# Nanobody swaps against a polymerase nucleotidyl transferase domain

The target is a polymerase nucleotidyl transferase domain-containing protein from Pseudomonadota.

Target sequence: MHLSIAQARDALAALCRRHHIERLEVFGSAARGDDFKPQSDADLLVSFEPGYRVGLDEWDAARRDFEALLGRRVDLVQAGAVRNPFVLRQIERERELLYAA

Starting nanobody, numbered sequentially along the chain: EVQLVESGGGVVQPGGSLRLSCVASRIDVSKNFMAWYRQTPGNQRDWLATILDDGESFYADSVKGRFTVSRDNAKNTVYLQMNSLRPEDTALYYCRDKHLNYWGQGTLVTVSS

This is the structural model for those sequences.
Amino acid sequence: MHLSIAQARDALAALCRRHHIERLEVFGSAARGDDFKPQSDADLLVSFEPGYRVGLDEWDAARRDFEALLGRRVDLVQAGAVRNPFVLRQIERERELLYAA
Amino acid sequence: EVQLVESGGGVVQPGGSLRLSCVASRIDVSKNFMAWYRQTPGNQRDWLATILDDGESFYADSVKGRFTVSRDNAKNTVYLQMNSLRPEDTALYYCRDKHLNYWGQGTLVTVSS
Repeated sequence: MHLSIAQARDALAALCRRHHIERLEVFGSAARGDDFKPQSDADLLVSFEPGYRVGLDEWDAARRDFEALLGRRVDLVQAGAVRNPFVLRQIERERELLYAA
Repeated sequence: EVQLVESGGGVVQPGGSLRLSCVASRIDVSKNFMAWYRQTPGNQRDWLATILDDGESFYADSVKGRFTVSRDNAKNTVYLQMNSLRPEDTALYYCRDKHLNYWGQGTLVTVSS
């Protein structure tokens, strides 16, 4: 896990509580830490609290807060939404826990 | 254009205290995430503290318990209270708007006997 993500763990947890997120994980280059460049997107895997309805406004608000906190673009992916088996295998190898309610 | 102006740096003995100020213009510090960084020559800027728009604050392990970030919304100003200063705290200190990625010019802190 890249240092900039690890250092943000407590603040990310606060944003998860704000945005009704029960689980947040990192994958991709930010999780690997060795090819995460200043211009790289942060790939985040999110699970919202049961019963919380997430529309476009709620999704954008969470993404914007994560982007501001991390100082970079965030690719926010809902857990269970990925269907491509090659992408799923990659996520499973790389995923690291940032927050669990 | 957005401007962040740091001040309050100076020379202080080990164990001493300083309060840095960051006066912002054309942004509202109460609606953005604001942060403090420091830099020594030849090194990257190190993150020190972040204050969120709701006022919650977070710190790097190296300064936790010694430094406190705060703000005065009426003055559109962010502060860094630095206590128990050590020679390794000698650096150029920067304020940053995390949302719009603006930086100040920096204020120099020197901790020496």

All structures and binding effects described here are computed predictions, and none has been measured.

## Across the binding loops

Round 1. What happens when the starting nanobody takes F33->Y, D53->Y and R96->L? Its F33, in CDR1, rests against target L15, D65, A68 and L69. D53, in CDR2, forms a salt bridge with target R18, and R96, in CDR3, grazes target G71.

Prediction: Binding is computed to be much weaker, and no reliable bound structure emerges. Losing the salt bridge is one plausible cause, but the three swaps cannot be separated. The starting design remains the reference, the best so far on which each round builds.

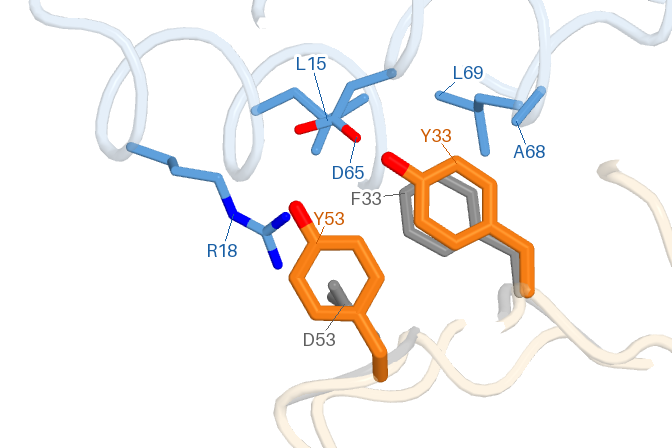
F33->Y and D53->Y are overlaid on the reference pose near target L15, R18, D65, A68 and L69, with old side chains gray, new ones orange and target residues blue. Dashes in these pictures mark polar contacts in a single prediction; the description keeps to bonds found in a majority of the models.

Round 2. How does the binder fare with E56->Q, K98->L and N101->G? E56, in CDR2, brushes target A14 and R17. In CDR3, K98 lies against target A68 and L69 and hydrogen-bonds to the L69 backbone, while N101 makes no lasting contact.

Prediction: The modelled interaction gets stronger, and all three swaps enter the reference. Q56 brushes only target A14, L98 just grazes A68 and L69, and G101 stays clear of the target. Leucine may suit that nonpolar patch, but the thinner contacts do not explain the gain, and no single swap can take the credit.

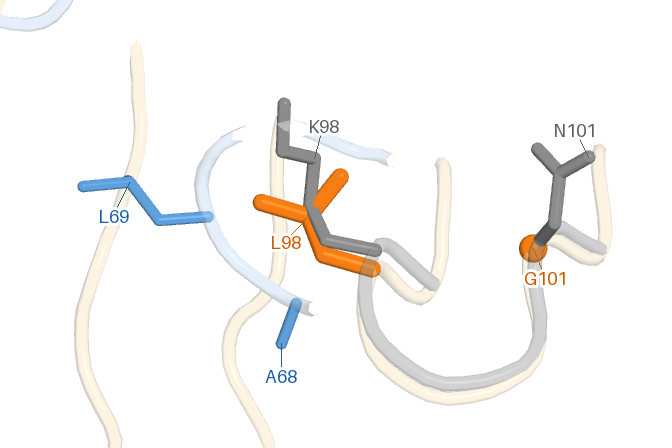
K98->L and N101->G are shown with target A68 and L69.

## The loop facing target R18

Round 3. What does D53->E do at a position where the binder's aspartate pairs with target R18?

Prediction: Binding is predicted to be weaker, so D53 stays. E53 still makes the salt bridge, which suggests that charge alone is not enough. Glutamate is one methylene longer and may have to adopt a less comfortable shape to reach the same partner.

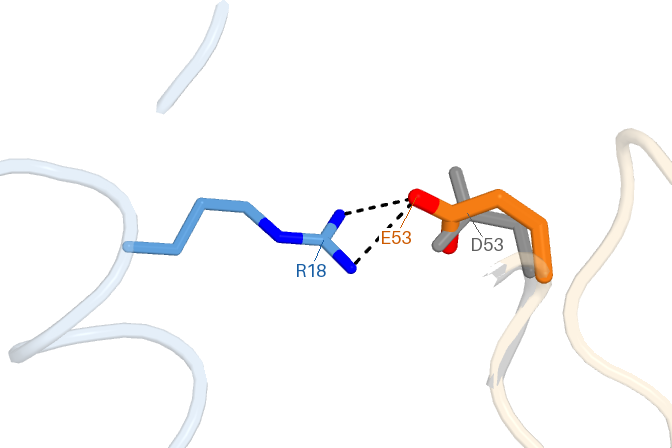
D53->E is shown beside target R18.

Round 4. What follows from D53->N, D54->N and L98->N together? Both binder aspartates form salt bridges with target R18, and L98 lightly touches target A68 and L69.

Prediction: The combination is computed to be strongly unfavorable and is dropped, with no dependable pose to inspect. Asparagine has roughly the shape of aspartate without its charge, so losing both ion pairs is a likely factor. The polar side chain at 98 could also contribute.

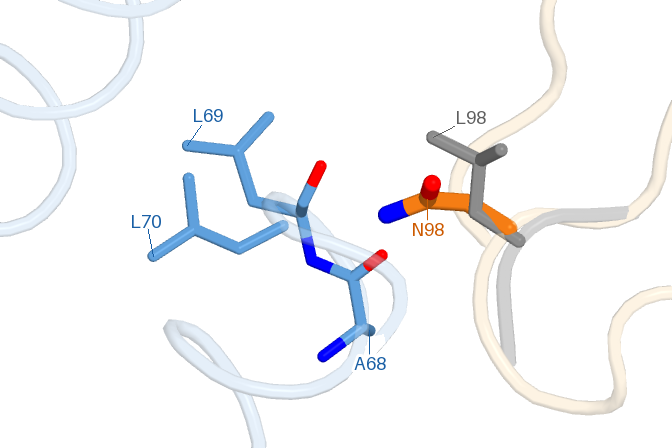
L98->N is overlaid on the reference pose near target A68, L69 and L70.

Round 5. How does D53->S, made alone at the salt bridge to target R18, affect the design?

Prediction: The modelled interaction gets far weaker, and the reference keeps D53. S53 hydrogen-bonds to target R18, and binder L98 settles more closely against target A68, but these do not make up the loss. A neutral hydroxyl is probably a poor substitute for a carboxylate opposite a positively charged arginine.

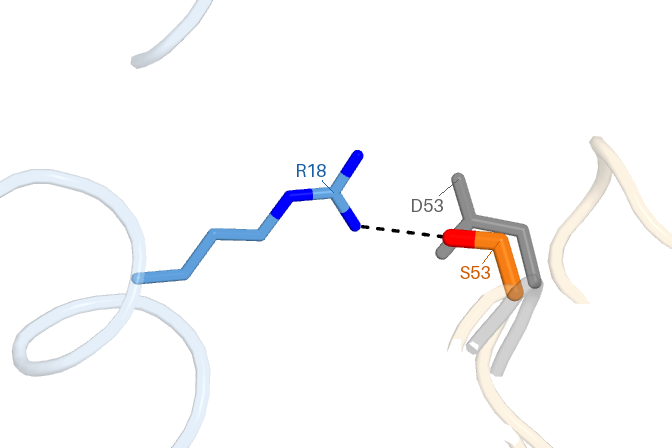
D53->S is shown with target R18.

## Nonpolar contacts along the target helices

Round 6. What is the effect of F33->I, L52->F and D54->L? Binder F33 covers target L15, D65, A68 and L69. L52, in CDR2, skims target A14, L15 and R18, and D54 pairs with R18.

Prediction: Predicted binding is much weaker, and the variant, which has no convincing pose, is set aside. It reshapes two nonpolar side chains and removes a charge, and any of these could be responsible.

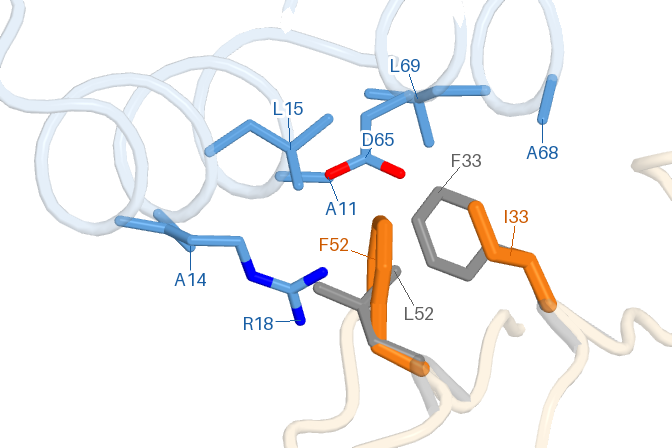
F33->I and L52->F are overlaid on the reference pose among target A11, A14, L15, R18, D65, A68 and L69.

Round 7. Where does F58->L leave the design? The binder's F58, in CDR2, lies across target D10, A11 and A14.

Prediction: This one swap is computed to be highly unfavorable and leaves the binder's placement uncertain, so F58 stays. Alanines have tiny side chains and expose a fairly flat stretch of helix. A broad ring can probably cover it better than a smaller, branched leucine.

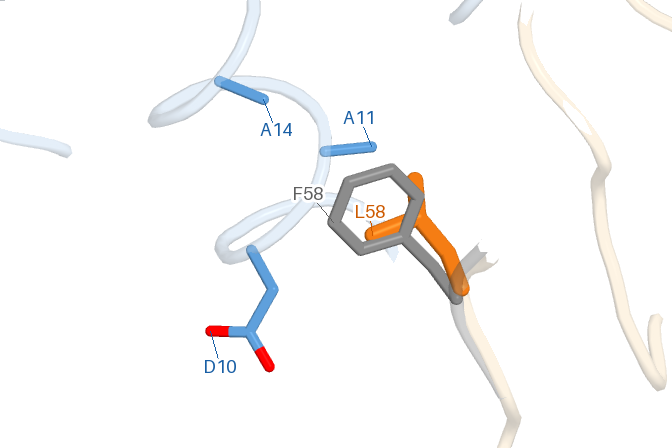
F58->L is overlaid on the reference pose beside target D10, A11 and A14.

Round 8. What comes of L52->S, given that this binder leucine makes only glancing contact with target A14, L15 and R18?

Prediction: The modelled interaction weakens sharply, with no trustworthy pose, and L52 is kept. Its light contacts hardly account for so large an effect. Leucine may fill space among neighboring binder side chains or support the loop carrying D53 and D54, which a small polar serine would do poorly.

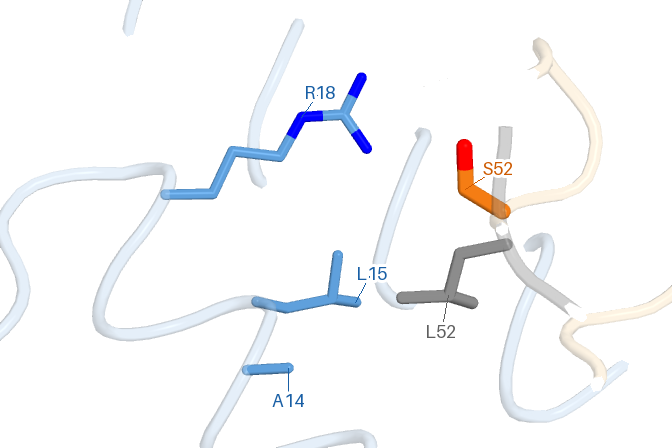
L52->S is shown near target A14, L15 and R18.

Round 9. How do F33->M, D53->P and L98->I work together? Binder F33 sits on target L15, D65, A68 and L69, D53 pairs with target R18, and L98 grazes target A68 and L69.

Prediction: Computed binding falls steeply, no clear pose is found, and the reference stands. Proline removes the charge at 53 and constrains the backbone, while methionine replaces a rigid ring with a flexible chain. Each swap's share of the loss is unknown.

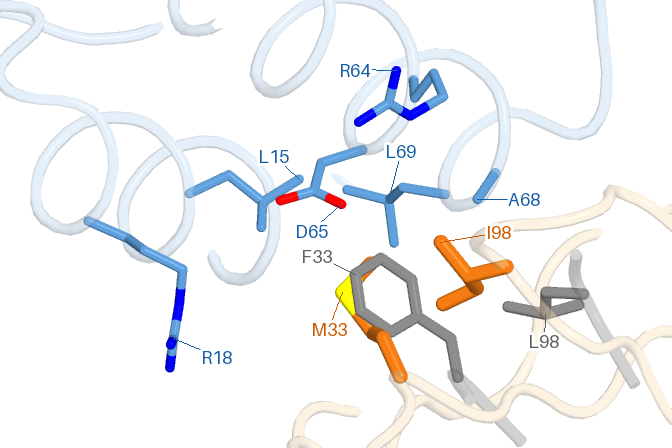
F33->M and L98->I are shown with target L15, R18, R64, D65, A68 and L69.

Round 10. What about F33->L, L52->N and L98->K? Binder F33 presses on target L15, D65, A68 and L69, while L52 skims target A14, L15 and R18, and L98 brushes A68 and L69.

Prediction: Binding is expected to be far weaker, and the variant is discarded without a reliable pose. The starting design bound in the model with lysine at 98, so suspicion falls more on the other two swaps. A polar residue at 52 was already costly in round 8.

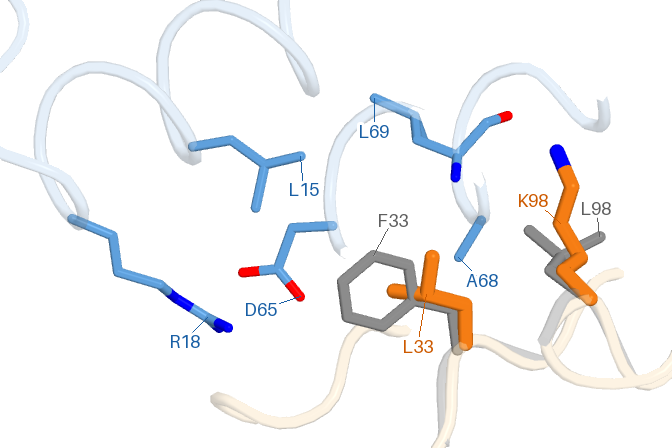
F33->L and L98->K are overlaid on the reference pose near target L15, R18, D65, A68 and L69.

Round 11. What does F58->I do where the binder's ring meets target D10, A11 and A14?

Prediction: The modelled interaction gets much weaker and no firm pose emerges, so the phenylalanine remains. Isoleucine and leucine are both hydrophobic, yet neither replaces it. The ring's size and flatness appear to matter as well.

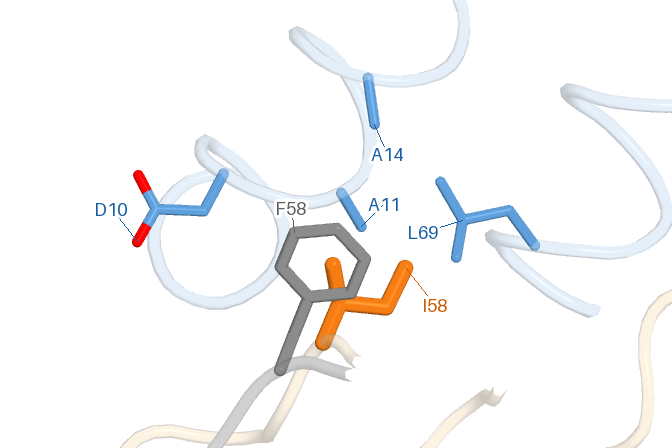
F58->I is shown with target D10, A11, A14 and L69.

Round 12. How does the binder respond to D53->L, D54->E and F58->L? The two aspartates pair with target R18, and F58 covers target D10, A11 and A14.

Prediction: The set is computed to be very unfavorable, gives no credible pose and is not kept. F58->L caused a large loss alone, and removing the charge at 53 probably hurts too. Little can therefore be learned about glutamate at 54.

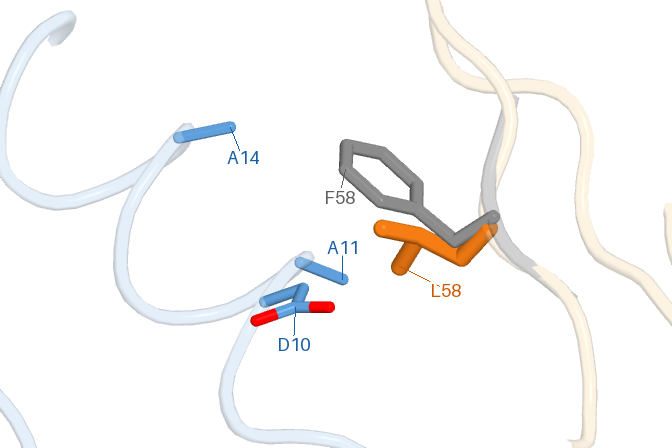
F58->L is overlaid on the reference pose at target D10, A11 and A14.

## The edge of the interface

Round 13. What does S57->T do at a CDR2 position with no steady contact to the target?

Prediction: Predicted binding is essentially unchanged, and the reference retains S57. T57 also makes no lasting contact. The swap keeps the hydroxyl and adds a methyl group, for which there seems to be room.

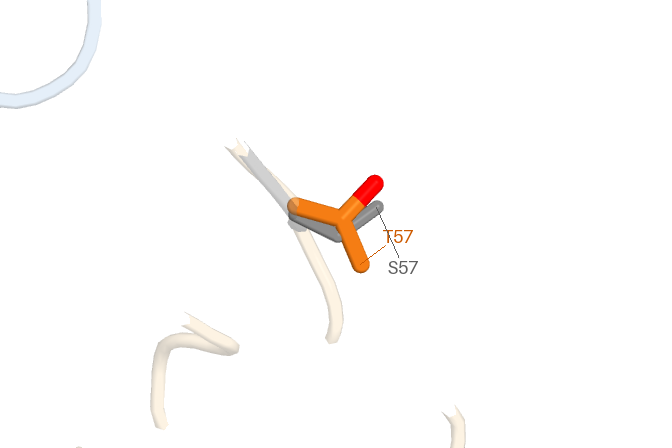
S57->T is shown with no target residue close enough to draw.

Round 14. What results from L98->Y, where the binder's leucine only grazes target A68 and L69?

Prediction: Binding is computed to be much weaker, so L98 stays. Y98 does rest more fully on target A68 and L69, and the contacts alone do not explain the loss. The bulky ring may disturb CDR3 or the seating of nearby side chains. More contact need not mean a better design.

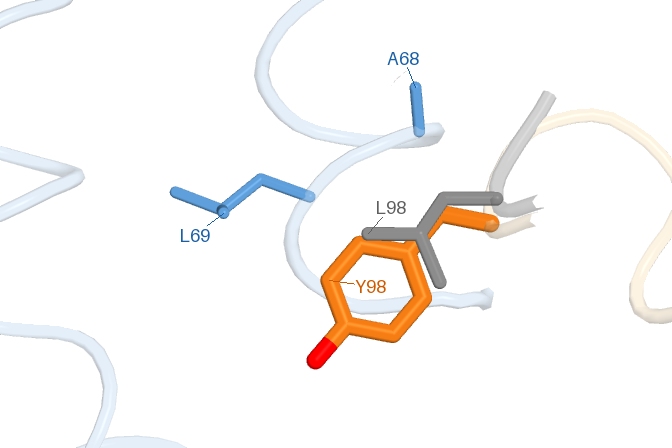
L98->Y is shown beside target A68 and L69.

Round 15. How does N32->H play out? This CDR1 asparagine neighbors binder F33 but has no persistent contact with the target.

Prediction: Predicted binding is stronger, and H32 joins the reference. The histidine makes no steady target contact either, so the contacts offer no explanation. It might act indirectly by helping to position the loop that carries F33.

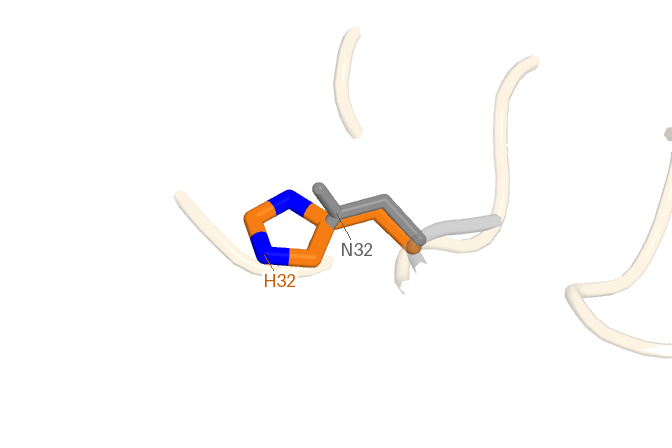
N32->H is shown with no target residue near enough to draw.

## Side chains in direct contact

Round 16. What happens with F33->E, at the binder ring that spans target L15, D65, A68 and L69?

Prediction: The swap is computed to be strongly unfavorable, no well-defined pose remains, and F33 is retained. Glutamate would bring a negative charge onto a mostly nonpolar patch and close to target D65. Lost packing and charge repulsion are both likely costs.

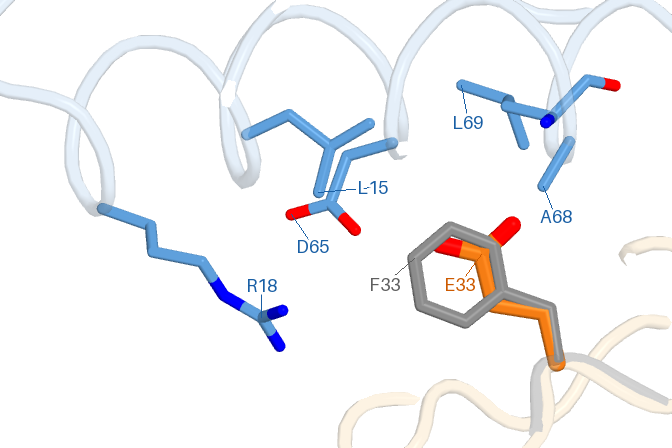
F33->E is overlaid on the reference pose near target L15, R18, D65, A68 and L69.

Round 17. What is the effect of D54->G, at the binder's other salt bridge to target R18?

Prediction: The modelled interaction gets weaker, and D54 stays. G54 makes only faint contact with R18, so the missing ion pair is the likely cause. The loss is smaller than for D53->S, hinting that 54 is the more forgiving position, although the replacements differ.

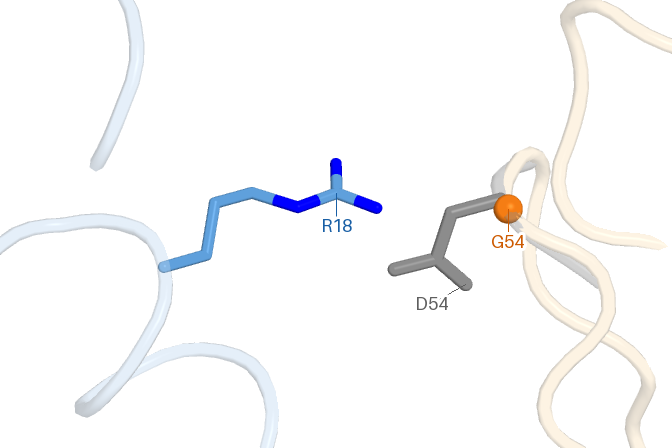
D54->G is shown beside target R18.

## What this target wants from a binder

The best design is the reference from round 15, carrying N32->H, E56->Q, K98->L and N101->G. Its predicted binding is much stronger than the starting design's, and its interface is modelled with confidence.

Final sequence: EVQLVESGGGVVQPGGSLRLSCVASRIDVSKHFMAWYRQTPGNQRDWLATILDDGQSFYADSVKGRFTVSRDNAKNTVYLQMNSLRPEDTALYYCRDLHLGYWGQGTLVTVSS

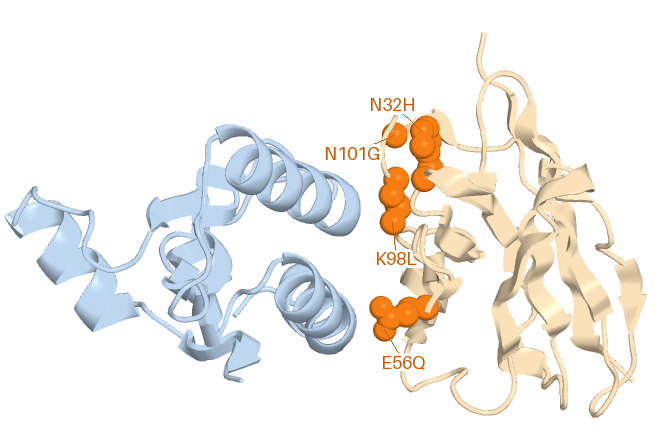
The whole final complex is shown with the target pale blue, the binder pale orange and the side chains that differ from the start as orange spheres.

The predictions favor two phenylalanines on the target's helical surface: binder F33 against target L15, D65, A68 and L69, and binder F58 against target D10, A11 and A14. The evidence for a ring is clearest at 58, since only glutamate was tried alone at 33. Binder W47, in the framework, rests on target Q7, and H99, in CDR3, on target A68, but neither was varied.

Opposite target R18, the predictions favor aspartates at both 53 and 54, with length as well as charge appearing to count at 53. They also favor keeping leucine at 52 despite its light contact. The gains come from peripheral positions: H32 alone, and Q56, L98 and G101 as a group.

The swaps to avoid, by these predictions, are those that neutralize either aspartate, lengthen the one at 53, put an acid at 33, make 52 small and polar, trade the ring at 58 for a branched chain, or place a bulky tyrosine at 98.